Binding the helix and edge strand of a Gp49-like protein

The binder covered a surface made of two neighbouring features: a helix that mixes hydrophobic and charged side chains, and a strand at the start of the target chain whose backbone is open to hydrogen bonding. The target was a phage-derived Gp49-like protein from Flavobacterium, and the binder an 82-residue minibinder.

Target sequence: MEVKFAKQVGEFLQKVDLKHRIKIIENIELATNNINSNLLKKLTNEIWEFRTRIQGIHYRILCFWDKRDKENTIIFCSNGFIKKTNKTPLNEITKANKIHTEYFT

Starting binder sequence: DKKEKKAKRMMRTFYKKALVVLLQIVEKKSGNGEFDFTKEIEVVKEFKKKLKKIAKENKDNPKKVKKKFIEEFEEFKEKLKQ

Structure prediction before any mutation:
């Protein structure tokens, strides 16, 4: 399984406190070992989210799968944000969907 | 048991050290467009497996566990520089 990050993920991580960045990366590594974990959840038909909670802050990294190669699945992380409500912001989902479309075109 | 708990804490310390190295690579490559962390994540996973094996095989000898963890971490850092 391959793990790829869009530029927007790197830019988001640079703005996050070091302790929190470490937890986000840890949770991505853990989720890639156990896809059915609570750390990686399906959000829409195409978009999934990595979930990290630390010190009361809810971090999200949106991603999608590329399974066109049966022998090599790719998880592509498109964008990151802090979730401030119980609902994932529509603008972040729209951003992920746009990146998903561009990836497959 | 106290020895097992010490080994688990030490293993988590070295795992966090490995995550810091991974973050340094992420930050260095950040802003340069799309980048692939497949190799780096696989090296971290391999390192974790080696730590777990060392802890299990040497559970009654914390000094030996620490020595082997240090050796594996140095090898881990070299793999990521390649």
């Amino acid at each position: 399984m391959e793990v790829k990050f869009a530029k927007q993920v790197g830019e988001f991580l640079q703005k996050v406190d070091l302790k929190h960045r470490i937890k986000i990366i840890e949770n991505i590594e853990l989720a890639t070992n156990n896809i059915n974990s609570n750390l990686l959840k399906k959000l829409t038909n195409e978009i999934w989210e990595f979930r990290t909670r630390i010190q009361g802050i809810h971090y999200r990294i949106l991603c999608f799968w590329d399974k066109r190669d049966k022998e090599n699945t790719i998880i592509f992380c498109s964008n990151g944000f802090i979730k401030k409500t119980n609902k994932t912001p529509l603008n972040e989902i729209t951003k992920a969907n746009k990146i998903h479309t561009e990836y497959f075109t | 048991d106290k020895k097992e708990k010490k080994a688990k804490r030490m293993m988590r310390t070295f795992y966090k050290k490995a995550l810091v190295v991974l973050l340094q690579i992420v930050e260095k490559k950040s802003g340069n467009g799309e980048f692939d962390f497949t190799k780096e994540i696989e090296v971290v996973k391999e390192f974790k497996k080696k730590l777990k094996k060392i802890a299990k095989e040497n559970k009654d000898n914390p000094k030996k566990v620490k020595k082997k963890f240090i050796e594996e971490f140095e090898e881990f850092k070299e793999k990521l520089k390649q």

All structures and outcomes described here were computed, and none was measured in an experiment.

At the start, the binder's first helix lay along target Arg21, Ile22, Ile25, Glu26 and Glu29. A loop then paired with the target strand at Val3 and Phe5, and the second helix reached Glu29, Thr32 and Asn33. Each step edited the reference, meaning the best design up to that point, and was compared with it.

Step 1. Val20Leu lengthened a side chain in the binder's first helix that rested against target Ile22. Following this edit, the complex was predicted to be about equally stable, and the reference was unchanged. The leucine only grazed target Leu18 and Ile22, so its extra carbon apparently found little surface to bury.

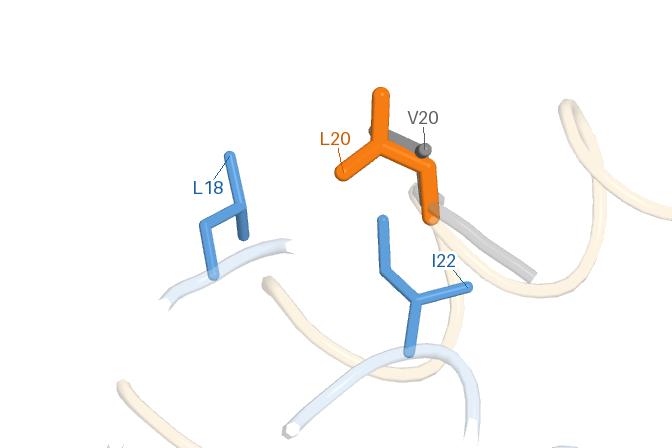
Val20Leu beside target Leu18 and Ile22, with the old side chain gray, the new one orange and target residues blue. The close-ups each come from a single predicted structure, whose polar contacts are dashed; only those that persist from model to model count as bonds in the text.

Step 2. Lys48Glu reversed the charge of a second-helix residue that lay against target Glu29 and formed a salt bridge with it. The binder bearing this edit was predicted to engage the target far less tightly than the reference. It could not be placed reliably on the target. Replacing an attractive charge pair with two neighbouring carboxylates was the likely cause.

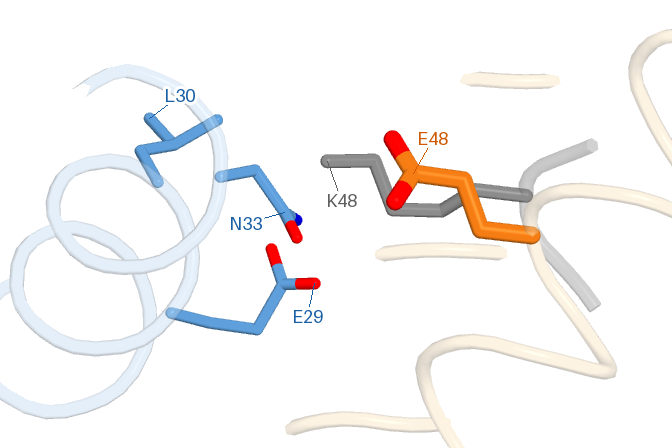
Lys48Glu with target Glu29, Leu30 and Asn33.

Step 3. Tyr15Met and Glu27Arg altered two sites on the first helix. Binder Tyr15 had leaned on target Glu26 and hydrogen-bonded to Glu29, while binder Glu27 had formed a salt bridge with target Arg21. The variant was expected to bind far less avidly than the reference, and its position was uncertain. Methionine lacks the tyrosine hydroxyl, and arginine could repel Arg21, so either edit may have contributed.

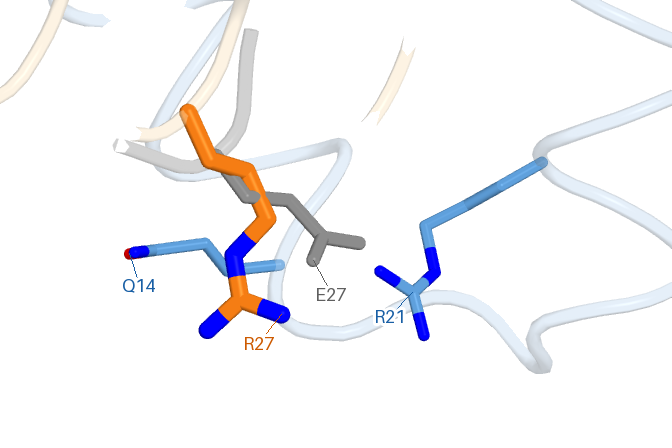
Glu27Arg near target Gln14 and Arg21, with the variant laid onto the earlier design's pose.

Step 4. Tyr15Phe kept the ring that touched target Glu26 and removed only the hydroxyl that bonded to Glu29. The modelled complex was far less stable, with no dependable binding arrangement. This nearly minimal edit suggested that the hydroxyl mattered in its own right, since a ring alone cannot donate that hydrogen bond to a carboxylate.

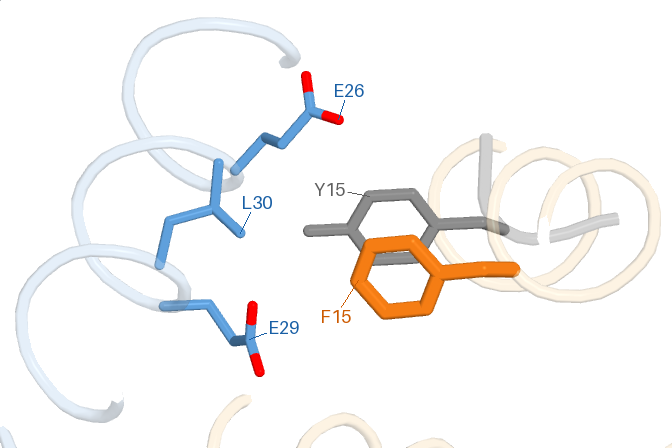
Tyr15Phe with target Glu26, Glu29 and Leu30.

Step 5. Lys45Ser shortened a second-helix residue that lay across target Glu29 and Asn33 and hydrogen-bonded to Thr32 and Asn33. The edited binder was predicted to engage the target far more tightly, and it became the reference. Serine kept a hydrogen bond to Asn33, and binder Ile41 gained contact with target Glu29. A small polar side chain probably let the helix settle closer, without the cost of immobilizing a flexible lysine.

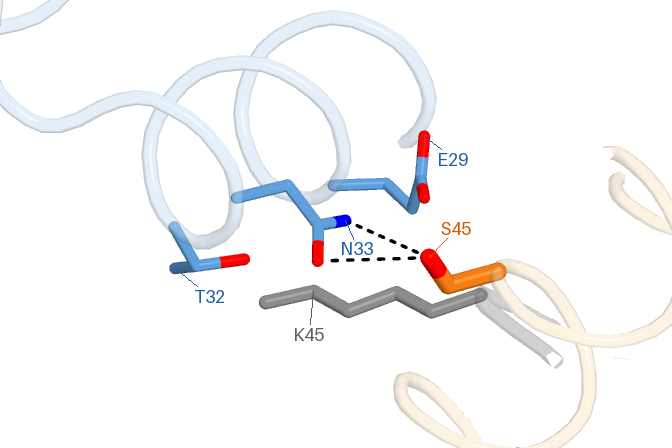
Lys45Ser with target Glu29, Thr32 and Asn33.

Step 6. Tyr15Ala removed the ring and hydroxyl that met target Glu26 and Glu29, while Gly33Glu added a side chain where the binder's loop brushed target Phe5 and Lys7. The variant was predicted to bind far less avidly than the reference. Neither new residue held a consistent contact, although binder Glu34 gained a salt bridge with target Lys4. Loss of the tyrosine fitted step 4 as an explanation, but the loop edit may also have hurt.

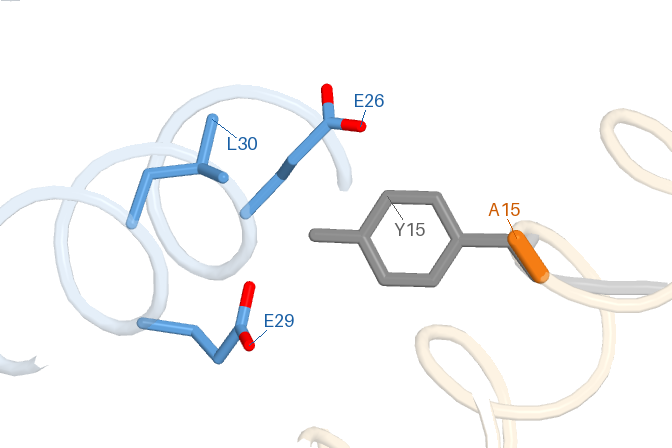
Tyr15Ala with target Glu26, Glu29 and Leu30.

Step 7. Ile41Arg placed a charge on the second helix where isoleucine sat against target Val3 and Glu29. The computed complex was far less stable. Arginine kept both contacts, formed a salt bridge with Glu29 and hydrogen-bonded to target Thr32 and the Met1 backbone. However, binder Tyr15 lost its bond to Glu29, Leu22 left target Ile25, and Phe37 lost its backbone pairing with Val3. The long side chain seemed to gain its contacts at the expense of more valuable ones.

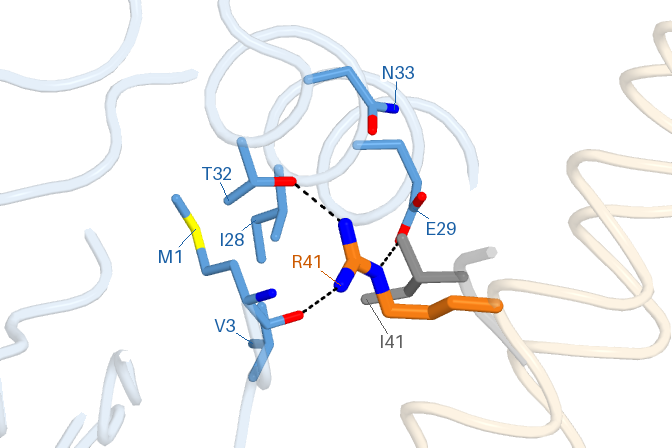
Ile41Arg with target Met1, Val3, Ile28, Glu29, Thr32 and Asn33.

Step 8. Leu19Gln made a first-helix residue polar where it nestled against target Ile22, Ile25 and Glu26. This binder was predicted to engage the target less tightly than the reference. It shifted, and the glutamine hydrogen-bonded to target Glu29. New contacts formed along the helix, but binder Arg12 lost its salt bridge with target Glu26, and Tyr15 lost both partners. The amide probably suited the two isoleucines poorly.

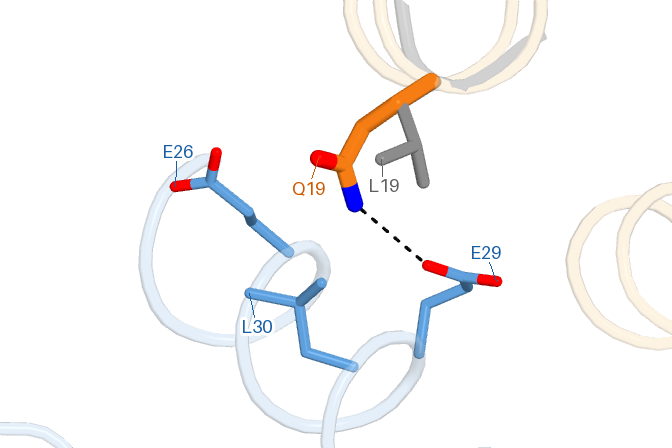
Leu19Gln with target Glu26, Glu29 and Leu30, the old binder laid onto the new pose.

Step 9. Leu19Met offered an unbranched side chain to the same patch of target Ile22, Ile25 and Glu26, and Gly33Ser changed the loop residue that skimmed Phe5 and Lys7. The variant was expected to bind far less avidly. Methionine touched Ile22 and Glu26 but missed Ile25, while serine only brushed target Ala6 and Lys7. Binder Arg12 and Tyr15 again lost their interactions with the glutamates. Leucine's shape may have mattered, though the glycine edit prevented a firm conclusion.

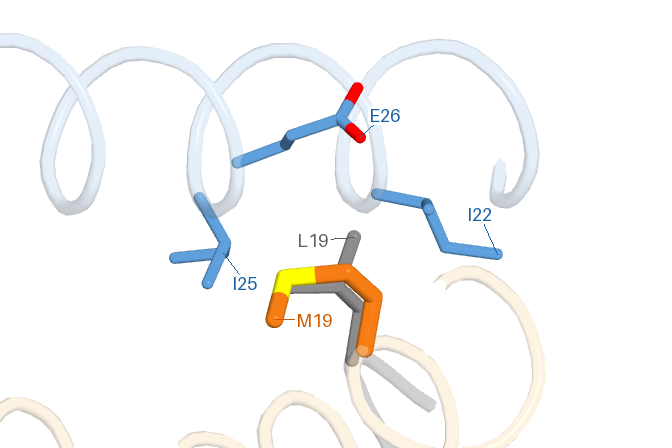
Leu19Met with target Ile22, Ile25 and Glu26.

Step 10. Leu19Ile moved the branch point of the side chain facing target Ile22, Ile25 and Glu26, and Lys48Phe replaced the salt-bridge partner of target Glu29 with a ring. Following these edits, the complex was predicted to be far less stable, and no trustworthy placement emerged. Both a poorer fit at position 19 and the missing charge at 48 were plausible causes.

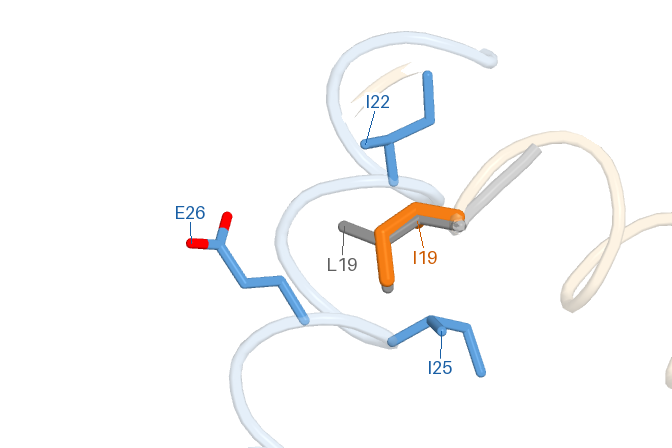
Leu19Ile with target Ile22, Ile25 and Glu26, the variant laid onto the earlier design's pose.

Step 11. Leu19Tyr put a large ring where leucine met target Ile22, Ile25 and Glu26, while Lys48Asn neutralized the residue paired with Glu29. The modelled binder engaged the target far less tightly than the reference. It moved, and both new residues hydrogen-bonded to Glu29, while binder Arg12 and Tyr15 lost their hold on the glutamates. New bonds to Glu29 apparently could not make up for the original arrangement.

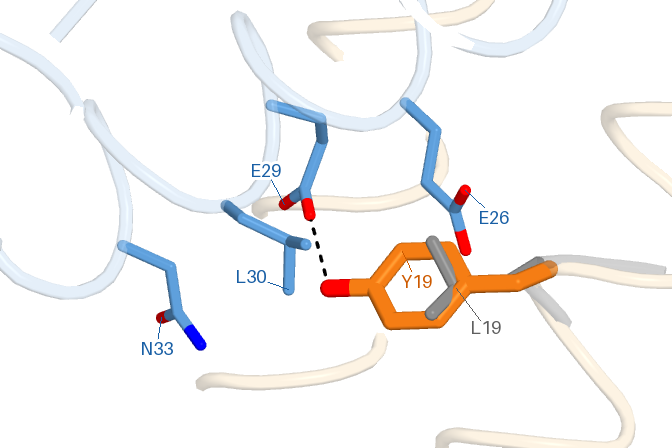
Leu19Tyr with target Glu26, Glu29, Leu30 and Asn33, the old binder laid onto the new pose.

Step 12. Leu19Tyr was next combined with Lys48Leu, again replacing the leucine on the isoleucine patch and the lysine paired with target Glu29. The variant was predicted to bind far less avidly, and its location on the target was unresolved. Unlike asparagine, leucine has no side-chain group to hydrogen-bond with Glu29, which might explain why this variant lacked a clear pose.

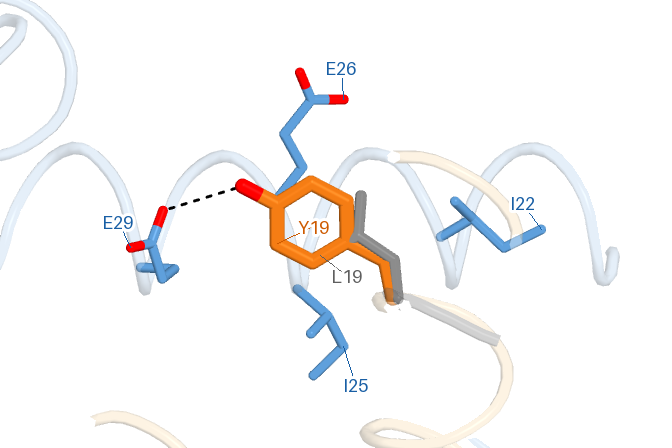
Leu19Tyr with target Ile22, Ile25, Glu26 and Glu29.

Step 13. Leu22Arg introduced a charge on the binder's first helix where leucine touched target Ile25. The complex was computed to be far less stable, with no convincing docking position. A long, charged side chain was probably a poor match for this hydrophobic spot.

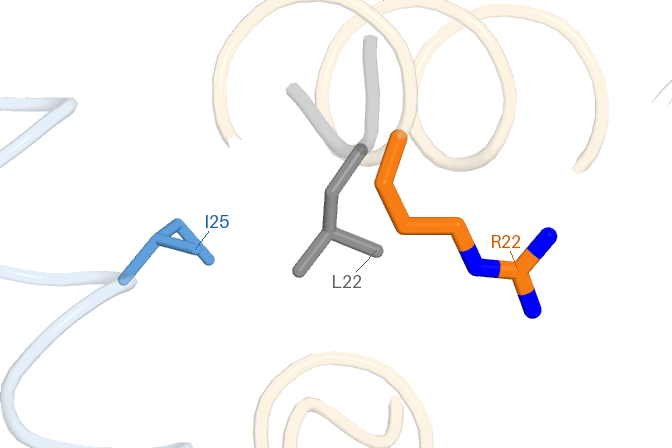
Leu22Arg beside target Ile25, with the variant laid onto the earlier design's pose.

Step 14. Leu19Arg charged the position facing target Ile22, Ile25 and Glu26, and Ser30Thr enlarged a first-helix residue in light contact with target Gly10 and Gln14. The binder bearing both was predicted to engage the target far less tightly. In a shifted pose, Arg19 touched Ile22 and formed a salt bridge with Glu26, while Thr30 hydrogen-bonded to target Gln14 and Arg21. Binder Arg12 and Tyr15 lost their glutamate contacts once more. That recurring loss suggested that Leu19 held the helix in register, although the threonine's share was unknown.

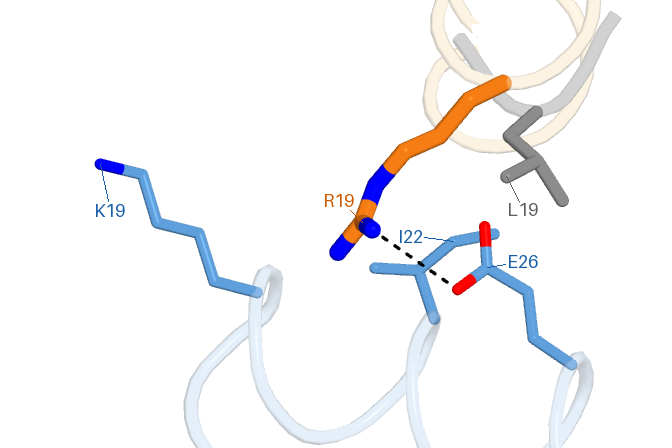
Leu19Arg with target Lys19, Ile22 and Glu26, the old binder laid onto the new pose.

Step 15. Leu22Phe enlarged the binder side chain touching target Ile25 while keeping it hydrophobic. The variant was expected to bind far less avidly than the reference. The ring still met Ile25, but binder Ile41 lost contact with target Glu29. Together with step 13, this suggested that the site had little room for anything larger than leucine.

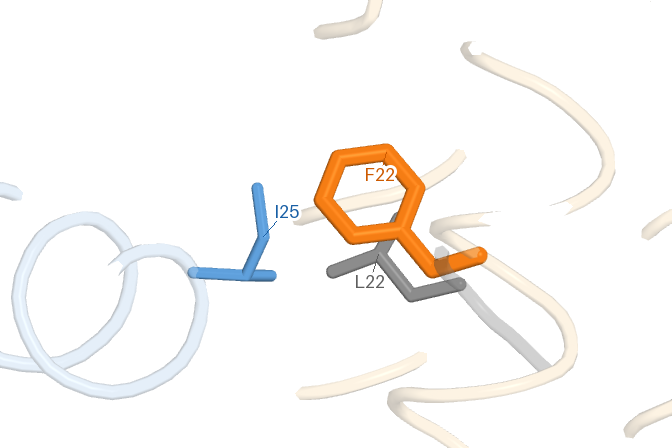
Leu22Phe beside target Ile25.

Step 16. Leu23Met changed a first-helix residue lying against target Arg21, Ile22 and Ile25, and Phe35Tyr added a hydroxyl to a loop residue whose backbone paired with target Phe5. The modelled complex was far less stable. Tyrosine kept the pairing and rested against Phe5, but methionine lost Ile22, and binder Ile41 lost target Glu29. Looser hydrophobic contact was a possible cause, though the two edits could not be separated.

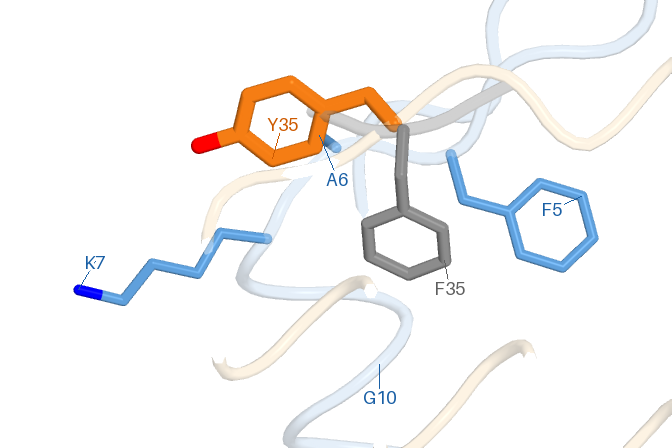
Phe35Tyr with target Phe5, Ala6, Lys7 and Gly10.

Step 17. Lys16Arg altered a first-helix residue with no lasting target contact, and Phe35Thr shrank the loop residue backbone-bonded to target Phe5. This binder was predicted to engage the target far more tightly and became the reference, carrying both edits forward with Lys45Ser. Arg16 also lacked a lasting contact, while Thr35 kept the backbone bond and lay against Phe5. The contacts did not explain so large a gain. Threonine's preference for extended backbones may have helped the pairing, but neither edit was tested alone.

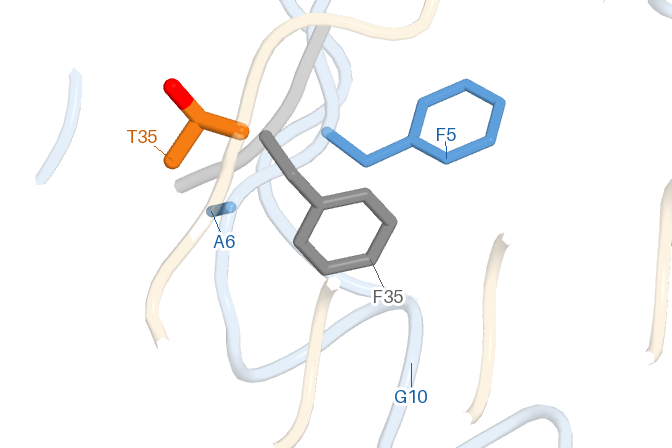
Phe35Thr with target Phe5, Ala6 and Gly10.

Step 18. Leu23Ser trimmed the side chain covering target Arg21, Ile22 and Ile25, while Ser30Asn enlarged one that grazed Ala6, Lys7 and Gly10. The variant was predicted to bind less avidly than the reference. Asn30 hydrogen-bonded to the backbone of target Phe5 and Gly10, but Ser23 made only faint contacts, and binder Leu19 lost target Ile25. The lost hydrophobic burial probably outweighed the new bonds.

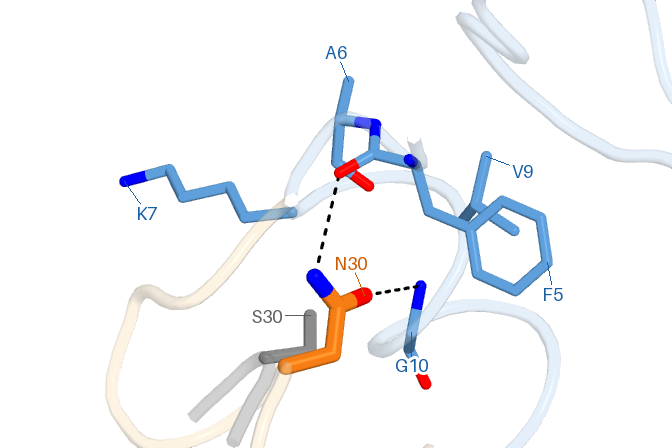
Ser30Asn with target Phe5, Ala6, Lys7, Val9 and Gly10.

The best design came from step 17 and carried Lys16Arg, Phe35Thr and Lys45Ser. Its interface was modelled with confidence, and its predicted binding was far better than that of the starting binder.

Final binder sequence: DKKEKKAKRMMRTFYRKALVVLLQIVEKKSGNGETDFTKEIEVVSEFKKKLKKIAKENKDNPKKVKKKFIEEFEEFKEKLKQ

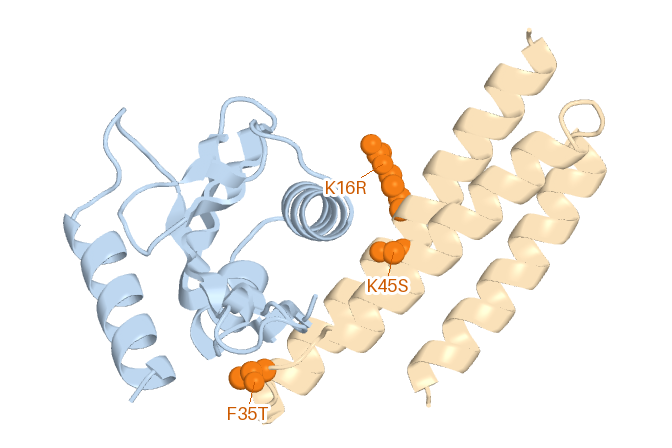
The final complex, with the target pale blue, the binder pale orange and the side chains that differ from the start shown as orange spheres.

Against target Ile22 and Ile25, the predictions favored leucines at binder positions 19, 22 and 23. No variant replacing one of them did as well, although the evidence at 23 came only from paired edits. Position 20 accepted either valine or leucine.

Around that hydrophobic core, the predictions favored matched polar partners. Target Glu29 was served by the hydroxyl of binder Tyr15 and the positive charge of Lys48, together with a small, polar Ser45 that also bonded to Asn33. Binder Arg12 paired with target Glu26, and Glu27 with Arg21, though neither was edited alone. Along the target strand, the favored design kept backbone bonds from binder Thr35, Phe37 and Thr38, with a hydrophobic Ile41 against Val3. Thr35 was supported only in combination with Arg16.

The predictions argued against a negative charge facing Glu29, against bulky or polar replacements on the isoleucine patch, and against extra hydrogen bonds or salt bridges that came at the cost of Tyr15's contacts or the strand pairing.